# Shaping a minibinder for a poppy repeat protein

A methionine sits in the middle of this binding site, offering its flexible, oily side chain from the face of a helix. It belongs to our target, the pentacotripeptide-repeat region of a PRORP domain-containing protein from Papaver somniferum.

Target sequence: MLRDSNVVPTVIAYNSLVNGLCSSGRLNEAKRVFDEMVSRGISADLITYNCIIDGHCQHGQWEEARRYFDAMLDRGVSPDTITFNILIDSHCKDGMTEDAWGLFKLMDKLNIKPDRITYDSMIDGLCLTGRLPEAVKLFDSMMDRGLKPDVISCNILMNGYCKGCKLDLCSYSIR

Starting minibinder, 68 residues: PSEEEKKRKRRPVIVEFEIKGFDSGQELLNRQRVTLFDALAVERFVNEKVRKILPNSEIILQIEPDNN

This is the structural model for those sequences.
């Protein structure tokens, strides 16, 4: 269909295809559509990159997601808070907390403002990797930055306190 | 802390916390088996910070022995 048209598809049409393919887990097809869009001289925009980055993140393909992120920077497409939230959350959930910290610091360097979702993701990642004191410090700093924690924010940190107790304490040599 | 106090604080308990937001309609229920040490840390966090941050939410925290 798109290949046989005398009318060049819009960025909106390509974004719809990329999003649908990514949501279905058809990531190789999403890549082919992305490459076709670029080969036709249709510039990928922020929505295009956020869709394909998110698709790769949700299917555990972190290195490919980072390659698209680097590509968007190289082509002068500015990431936004949503871009960073996708990457930070994905890395935190995979236990790659140091990489997520690097992304958080890069947000600040690029003057892109973290929001409540950014902080919640980092706090959760710190909790999941056993870094509760740092998670508490970050929680306190979000209030200093004028971001109000909500029920979700508070639950993340409460779960962090709870996960400090491992049910296998009986297997530890604390004798 | 004494070795007896360390053993007491490692005892398993059930912590249950529930947050109901009167204004937001947000509702959360979480029930976990943890050590008494961690349950007391949650209690401190709730009383020192969460109740002040969420003044319009009902917060119920219960710590129960894990012996059914």
């Amino acid at each position: 269909m798109l290949r046989d048209s005398n009318v060049v598809p819009t960025v909106i049409a390509y974004n719809s295809l990329v999003n649908g393919l990514c949501s279905s887990g058809r990531l190789n097809e999403a890549k082919r559509v992305f490459d076709e869009m670029v080969s036709r001289g249709i510039s990928a925009d922020l929505i295009t990159y956020n869709c394909i980055i998110d698709g790769h993140c949700q299917h555990g393909q972190w290195e490919e997601a980072r390659r698209y992120f680097d590509a968007m920077l190289d082509r002068g497409v500015s990431p936004d808070t949503i871009t960073f939230n996708i990457l930070i959350d994905s890395h935190c959930k995979d236990g790659m907390t140091e990489d997520a910290w690097g992304l958080f610091k890069l947000m600040d360097k690029l003057n892109i403002k973290p929001d409540r979702i950014t902080y919640d993701s980092m706090i959760d990642g710190l909790c999941l990797t056993g870094r509760l004191p740092e998670a508490v410090k970050l929680f306190d700093s979000m209030m200093d930055r004028g971001l109000k924690p909500d029920v979700i924010s508070c639950n993340i940190l409460m779960n962090g306190y709870c996960k400090g107790c491992k049910l296998d304490l009986c297997s530890y040599s604390i004798r | 802390p004494s070795e007896e106090e360390k053993k007491r604080k490692r005892r398993p308990v059930i912590v249950e916390f529930e947050i109901k937001g009167f204004d937001s309609g947000q509702e959360l229920l979480n029930r976990q088996r943890v050590t008494l040490f961690d349950a007391l840390a949650v209690e401190r966090f709730v009383n020192e910070k969460v109740r002040k941050i969420l003044p319009n939410s009902e917060i119920i925290l219960q710590i129960e022995p894990d012996n059914n």

That methionine is the target's M158, and the binder meets it and its neighbors with two strands and its second helix. Below, residues numbered above 100 are the target's, and every mutation is in the binder. All structures are computer models, and all binding effects are predicted from them rather than measured. Each round modifies the running best, beginning with the starting design.

1. Problem: What does D38Q, in the binder's second helix, do? Solution: It comes out far ahead in the prediction and becomes the running best. D38 only grazes the target's Y161, C162 and C165, whereas Q38 rests against C162 and hydrogen-bonds to its backbone. The binder shifts, bringing its F37 onto target L167 and taking its L54 off C154. The likely advantage is that an amide can donate a hydrogen bond to a backbone carbonyl, which a charged aspartate cannot.

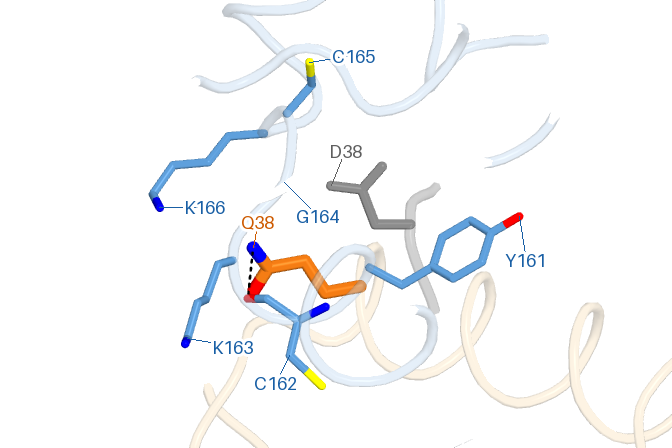
D38Q, with the old side chain in gray, the new one in orange, and target residues including Y161, C162 and C165 in blue. Here and below, any dashes link polar atoms that lie close in one sampled model; a bond that most other predictions lack is treated as absent in the text.

2. Problem: How does F17V, in the first strand, fare? Solution: The modelled interaction gets weaker, so F17 stays. Its ring lies against target M158, while the smaller valine only brushes C162. In the shifted pose, binder I19 and L29 move onto M158, but I19 and Q26 leave V151 and L28 leaves N155. Covering the methionine this way seems to cost the strands their other footholds.

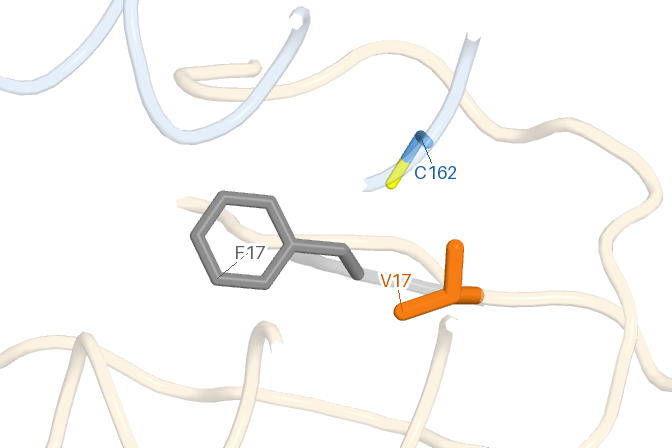
F17V near target C162, with the old binder laid onto the new pose.

3. Problem: What if V34I in the second strand is paired with Q38R? Solution: The variant is far less likely to bind, by the model, and is set aside. Binder V34 and Q38 both touch target C162 beforehand, but the variant has no reliable placement to inspect. Two larger side chains may crowd this spot, though their effects cannot be separated.

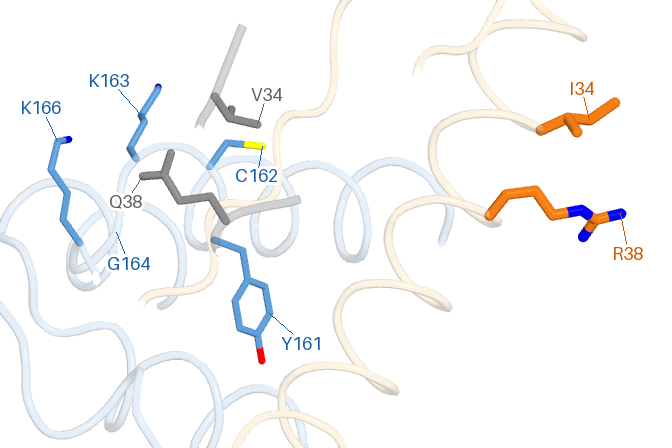
V34I and Q38R laid onto the earlier pose, near target Y161, C162 and K166.

4. Problem: What follows from F45W, a larger ring in the second helix? Solution: It falls behind in the prediction, and F45 remains. Tryptophan meets the same target residues as phenylalanine: F139, C154, L157, M158 and Y161. However, the binder moves, its V15 reaching M158 while its F37 loses L167. The pocket may accommodate the extra bulk only by displacing other parts of the interface.

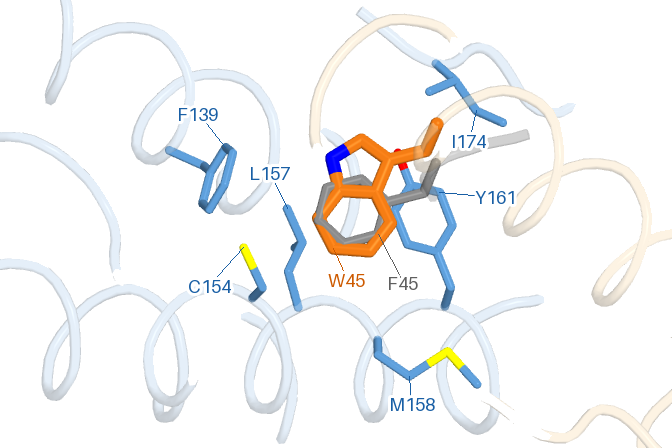
F45W among target F139, C154, L157, M158 and Y161.

5. Problem: What is the effect of K9L, in the first helix? Solution: The modelled interaction gets stronger, and L9 joins Q38 in the running best. Lysine makes only glancing contact with target L167, while leucine settles against it. A branched hydrocarbon is probably a better partner for this nonpolar loop residue than a flexible chain with a charged tip.

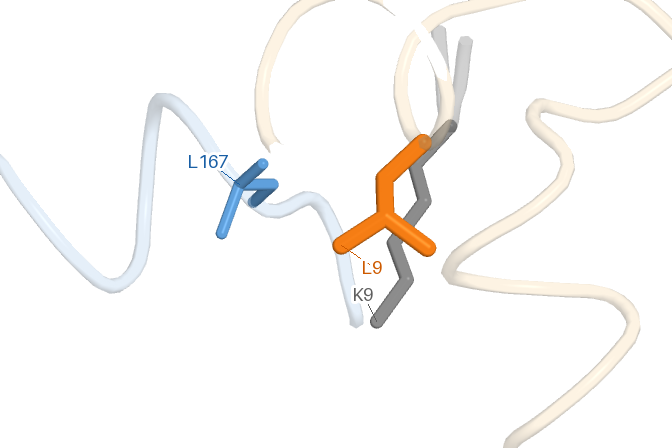
K9L beside target L167.

6. Problem: How does the target receive Q38F? Solution: Predicted binding is far weaker, so glutamine stays. Q38 nestles against target C162 and C165 and hydrogen-bonds to the C162 backbone. The phenylalanine variant yields no trustworthy pose. Its ring is bulky and cannot form that bond, and either property could explain the drop.

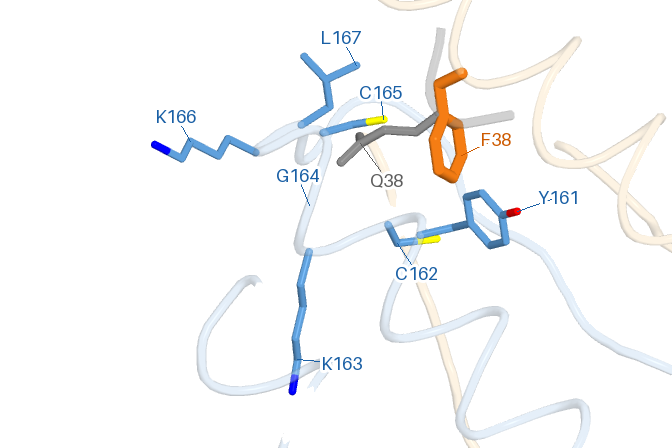
Q38F with the target stretch from Y161 to L167.

7. Problem: What happens when F45R exchanges a ring for a charge? Solution: This design lands far behind in the prediction and is dropped. F45 sits among target F139, L157, M158 and Y161, but with arginine the model cannot settle on an arrangement. A plausible reason is the cost of stripping water from a charge to bury it among nonpolar groups.

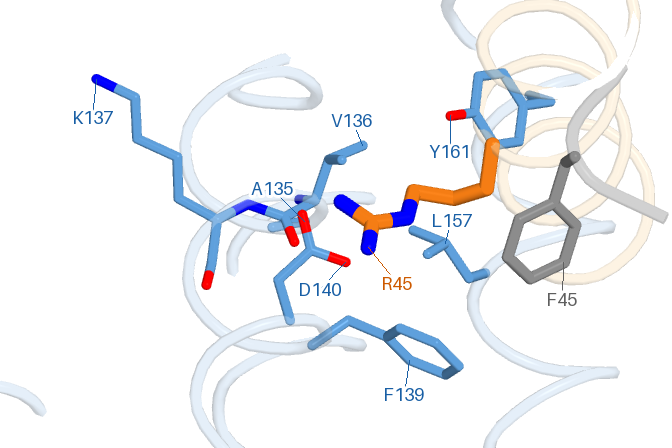
F45R laid onto the earlier pose, near target F139, D140, L157 and Y161.

8. Problem: Does one extra carbon matter in V50I, on the second helix? Solution: By the model, it makes binding less likely, and V50 is retained. Both side chains touch target C154. Elsewhere, binder I19 gains M158 and V42 gains Y161, while Q26 leaves V151 and N30 loses its hydrogen bond to N155. The cost may lie in those second-strand losses, since the local contact does not explain it.

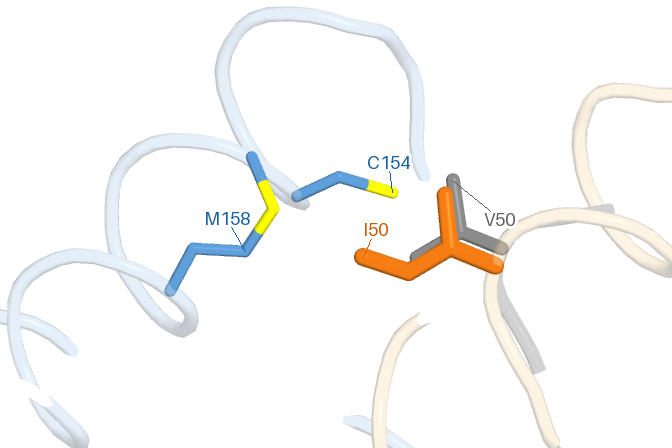
V50I beside target C154 and M158.

9. Problem: Where does Q38W leave the design? Solution: Far behind the running best in the prediction, so it is not kept. Glutamine's fit against target C162 and C165, with its backbone hydrogen bond, gives way to an uncertain pose. Tryptophan can donate a hydrogen bond too, but its large, rigid ring probably cannot present the donor in the same place.

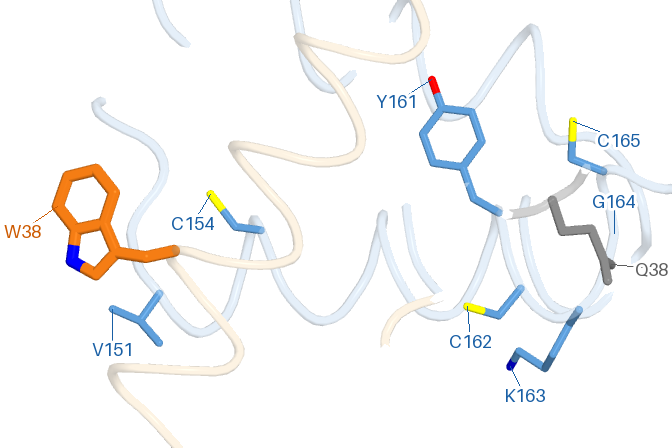
Q38W laid onto the earlier pose, near target Y161, C162 and C165.

10. Problem: What do L9K and F45R do together? Solution: The modelled interaction gets much weaker, and neither is adopted. The pair removes the leucine lying on target L167 and the ring lying among F139, L157, M158 and Y161, and no dependable pose emerges. Round 7 shows that F45R alone suffices for a large loss, while L9K reverses round 5.

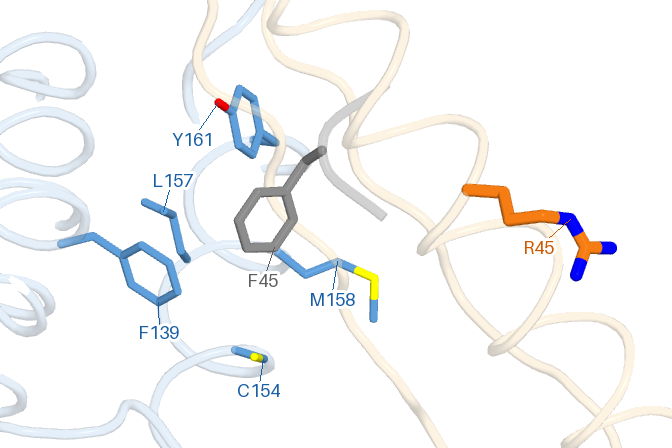
F45R from the paired variant, laid onto the earlier pose among target F139, L157, M158 and Y161.

11. Problem: How does K49Y, in the second helix, compare? Solution: It is much less likely to bind, by the model, so K49 stays. Lysine forms a salt bridge with target D140, whereas tyrosine finds no consistent partner. Binder V46 replaces V42 on M158, Q26 leaves V151, and N30 loses its bond to N155. Removing the positive charge opposite D140 is the simplest explanation.

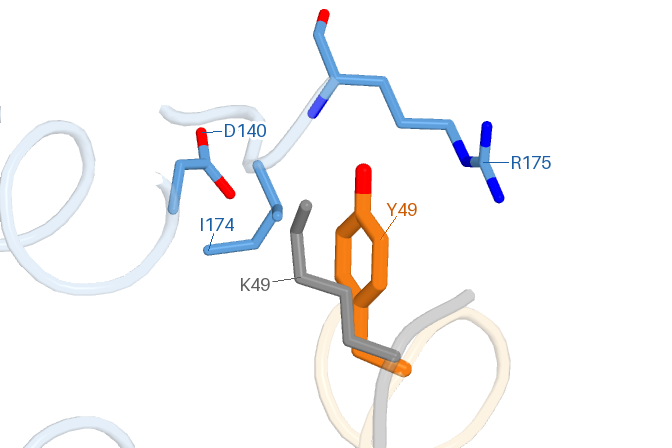
K49Y with target D140, I174 and R175.

12. Problem: What comes of Q32G, in the second strand? Solution: Predicted binding weakens sharply, and Q32 is kept. Glutamine hydrogen-bonds to target N159 and leans on C162, which glycine hardly reaches. The pose shifts, and although binder V42 and V46 gain contacts, N30 loses its own bond to N159, K6 leaves L167 and F37 leaves C165. Losing the amide and loosening the strand may both contribute.

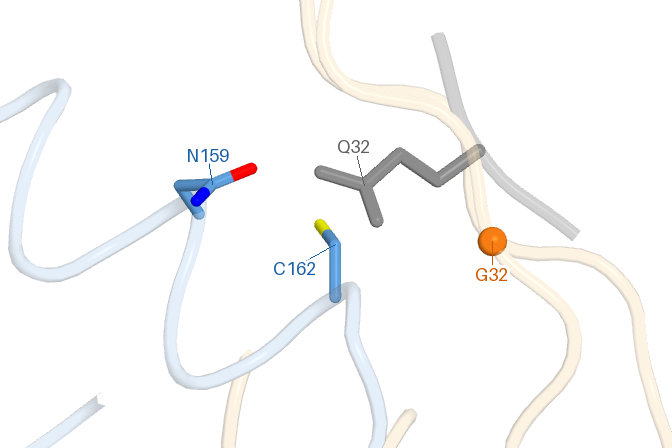
Q32G beside target N159 and C162.

13. Problem: What about R10P in the first helix with V42L in the second? Solution: The pair comes out far behind in the prediction and is discarded. R10 has a salt bridge to target D168, while proline merely skims I174. L42 keeps valine's M158 contact and adds Y161. Binder F17 and I19 gain contacts, but Q26 and L28 leave V151 and K6 leaves L167. Proline may distort its helix, or leucine may crowd the center; neither is tested alone.

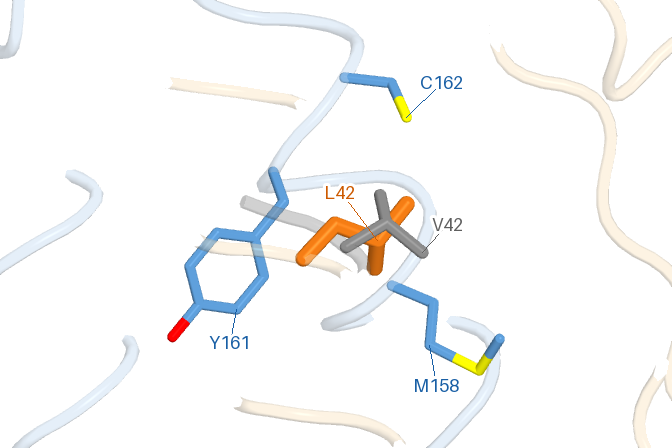
V42L with target M158, Y161 and C162.

14. Problem: What results from combining F17V and G21D in the first strand? Solution: The design is more likely to bind, by the model, and both mutations enter the running best. V17 now holds phenylalanine's contact with target M158, and D21 rests on V151, where glycine had no stable contact. Binder Q26 gains hydrogen bonds to D150 and the V151 backbone. Given round 2, G21D may be compensating for F17V, but it is never tested alone and the background now includes L9.

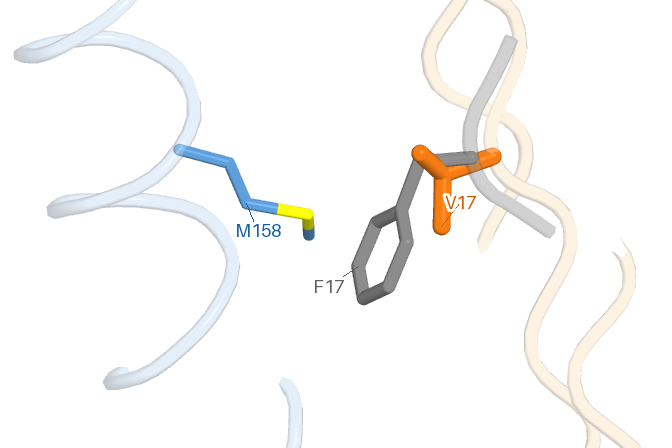
F17V beside target M158.

15. Problem: What does the added hydroxyl of F45Y change? Solution: The prediction is about level, so F45 stays. Tyrosine keeps the ring's contacts with target C154, L157, M158 and Y161, loses F139, and hydrogen-bonds to the C154 backbone. Among other adjustments, binder A41 trades Y161 for C165. The gains and losses appear to cancel, suggesting that either six-membered ring suits this pocket.

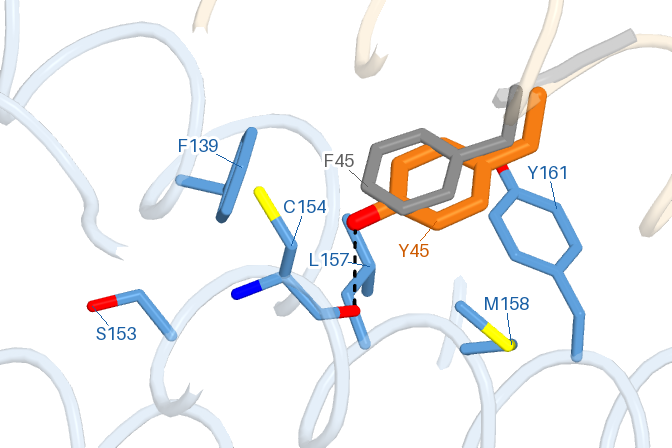
F45Y among target F139, C154, L157, M158 and Y161.

16. Problem: How does the design respond to R10N? Solution: The modelled interaction is essentially unchanged, and R10 remains. In the running best, arginine lies against target L167, which the shorter asparagine scarcely reaches. That contact seems to add little, perhaps because binder K6, L9 and F37 also cover L167.

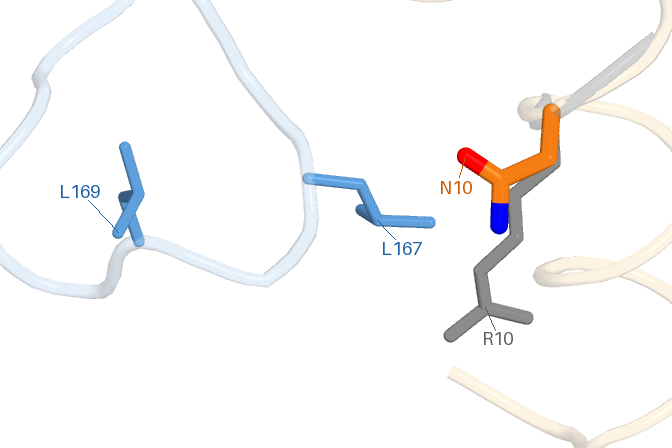
R10N near target L167 and L169.

17. Problem: What does Q38I do to the design? Solution: It trails far behind in the prediction, and Q38 is retained. Here glutamine hydrogen-bonds to the backbone of both target C162 and C165, while the isoleucine variant cannot be placed with confidence. Isoleucine is similar in size but branched and nonpolar, which suggests that this position depends on shape and hydrogen bonding as well as room.

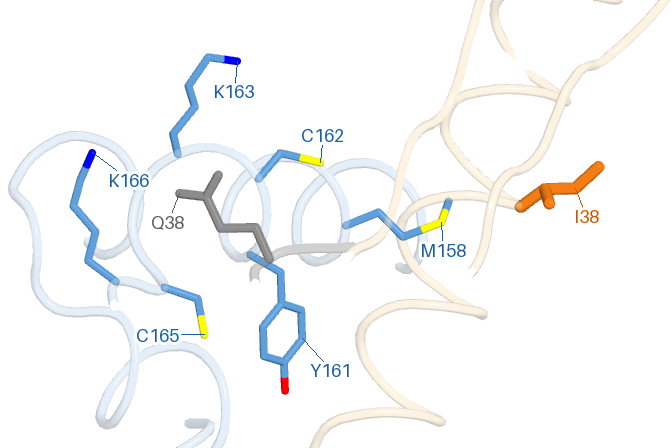
Q38I laid onto the earlier pose, near target Y161, C162 and C165.

The best design overall comes from round 14 and carries K9L, F17V, G21D and D38Q. It comes out far ahead of the start in the prediction, with a confidently modelled interface.

Final sequence: PSEEEKKRLRRPVIVEVEIKDFDSGQELLNRQRVTLFQALAVERFVNEKVRKILPNSEIILQIEPDNN

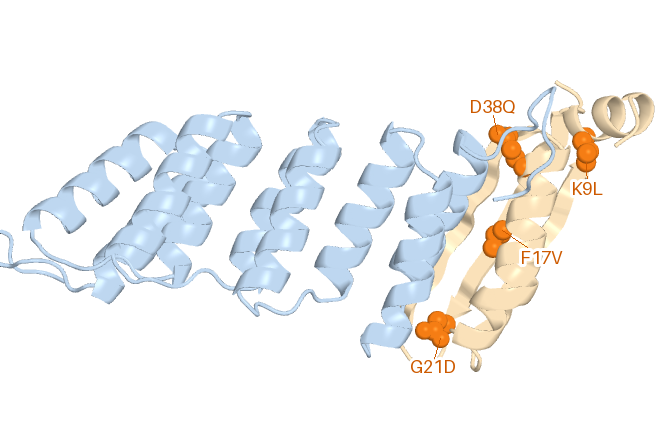
The final complex, with the target in pale blue, the binder in pale orange and the side chains that differ from the start as orange spheres.

So what does this target want from a binder? At the center, the predictions favor nonpolar cover for the target's M158, supplied by binder V17, V42 and F45. Position 45 does best with phenylalanine or tyrosine. Valine is preferred to isoleucine at position 50, against target C154, and leucine to lysine at position 9, against L167. Valine at 17 is favored only in the design that also carries D21.

Around that center, the predictions favor well-placed polar groups. Binder Q38 reaches the target backbone at C162 and C165, Q32 and N30 present amides to N159, and K49 pairs its charge with D140. Position 10 is more forgiving, accepting asparagine as well as arginine.

The predictions argue against aspartate, aromatic rings or isoleucine at binder position 38, arginine or tryptophan at 45, glycine at 32 and tyrosine at 49. They also disfavor V34I with Q38R, and R10P with V42L, though only as pairs. Added nonpolar bulk does not substitute, in these models, for the amide or charge that meets a specific partner on the target.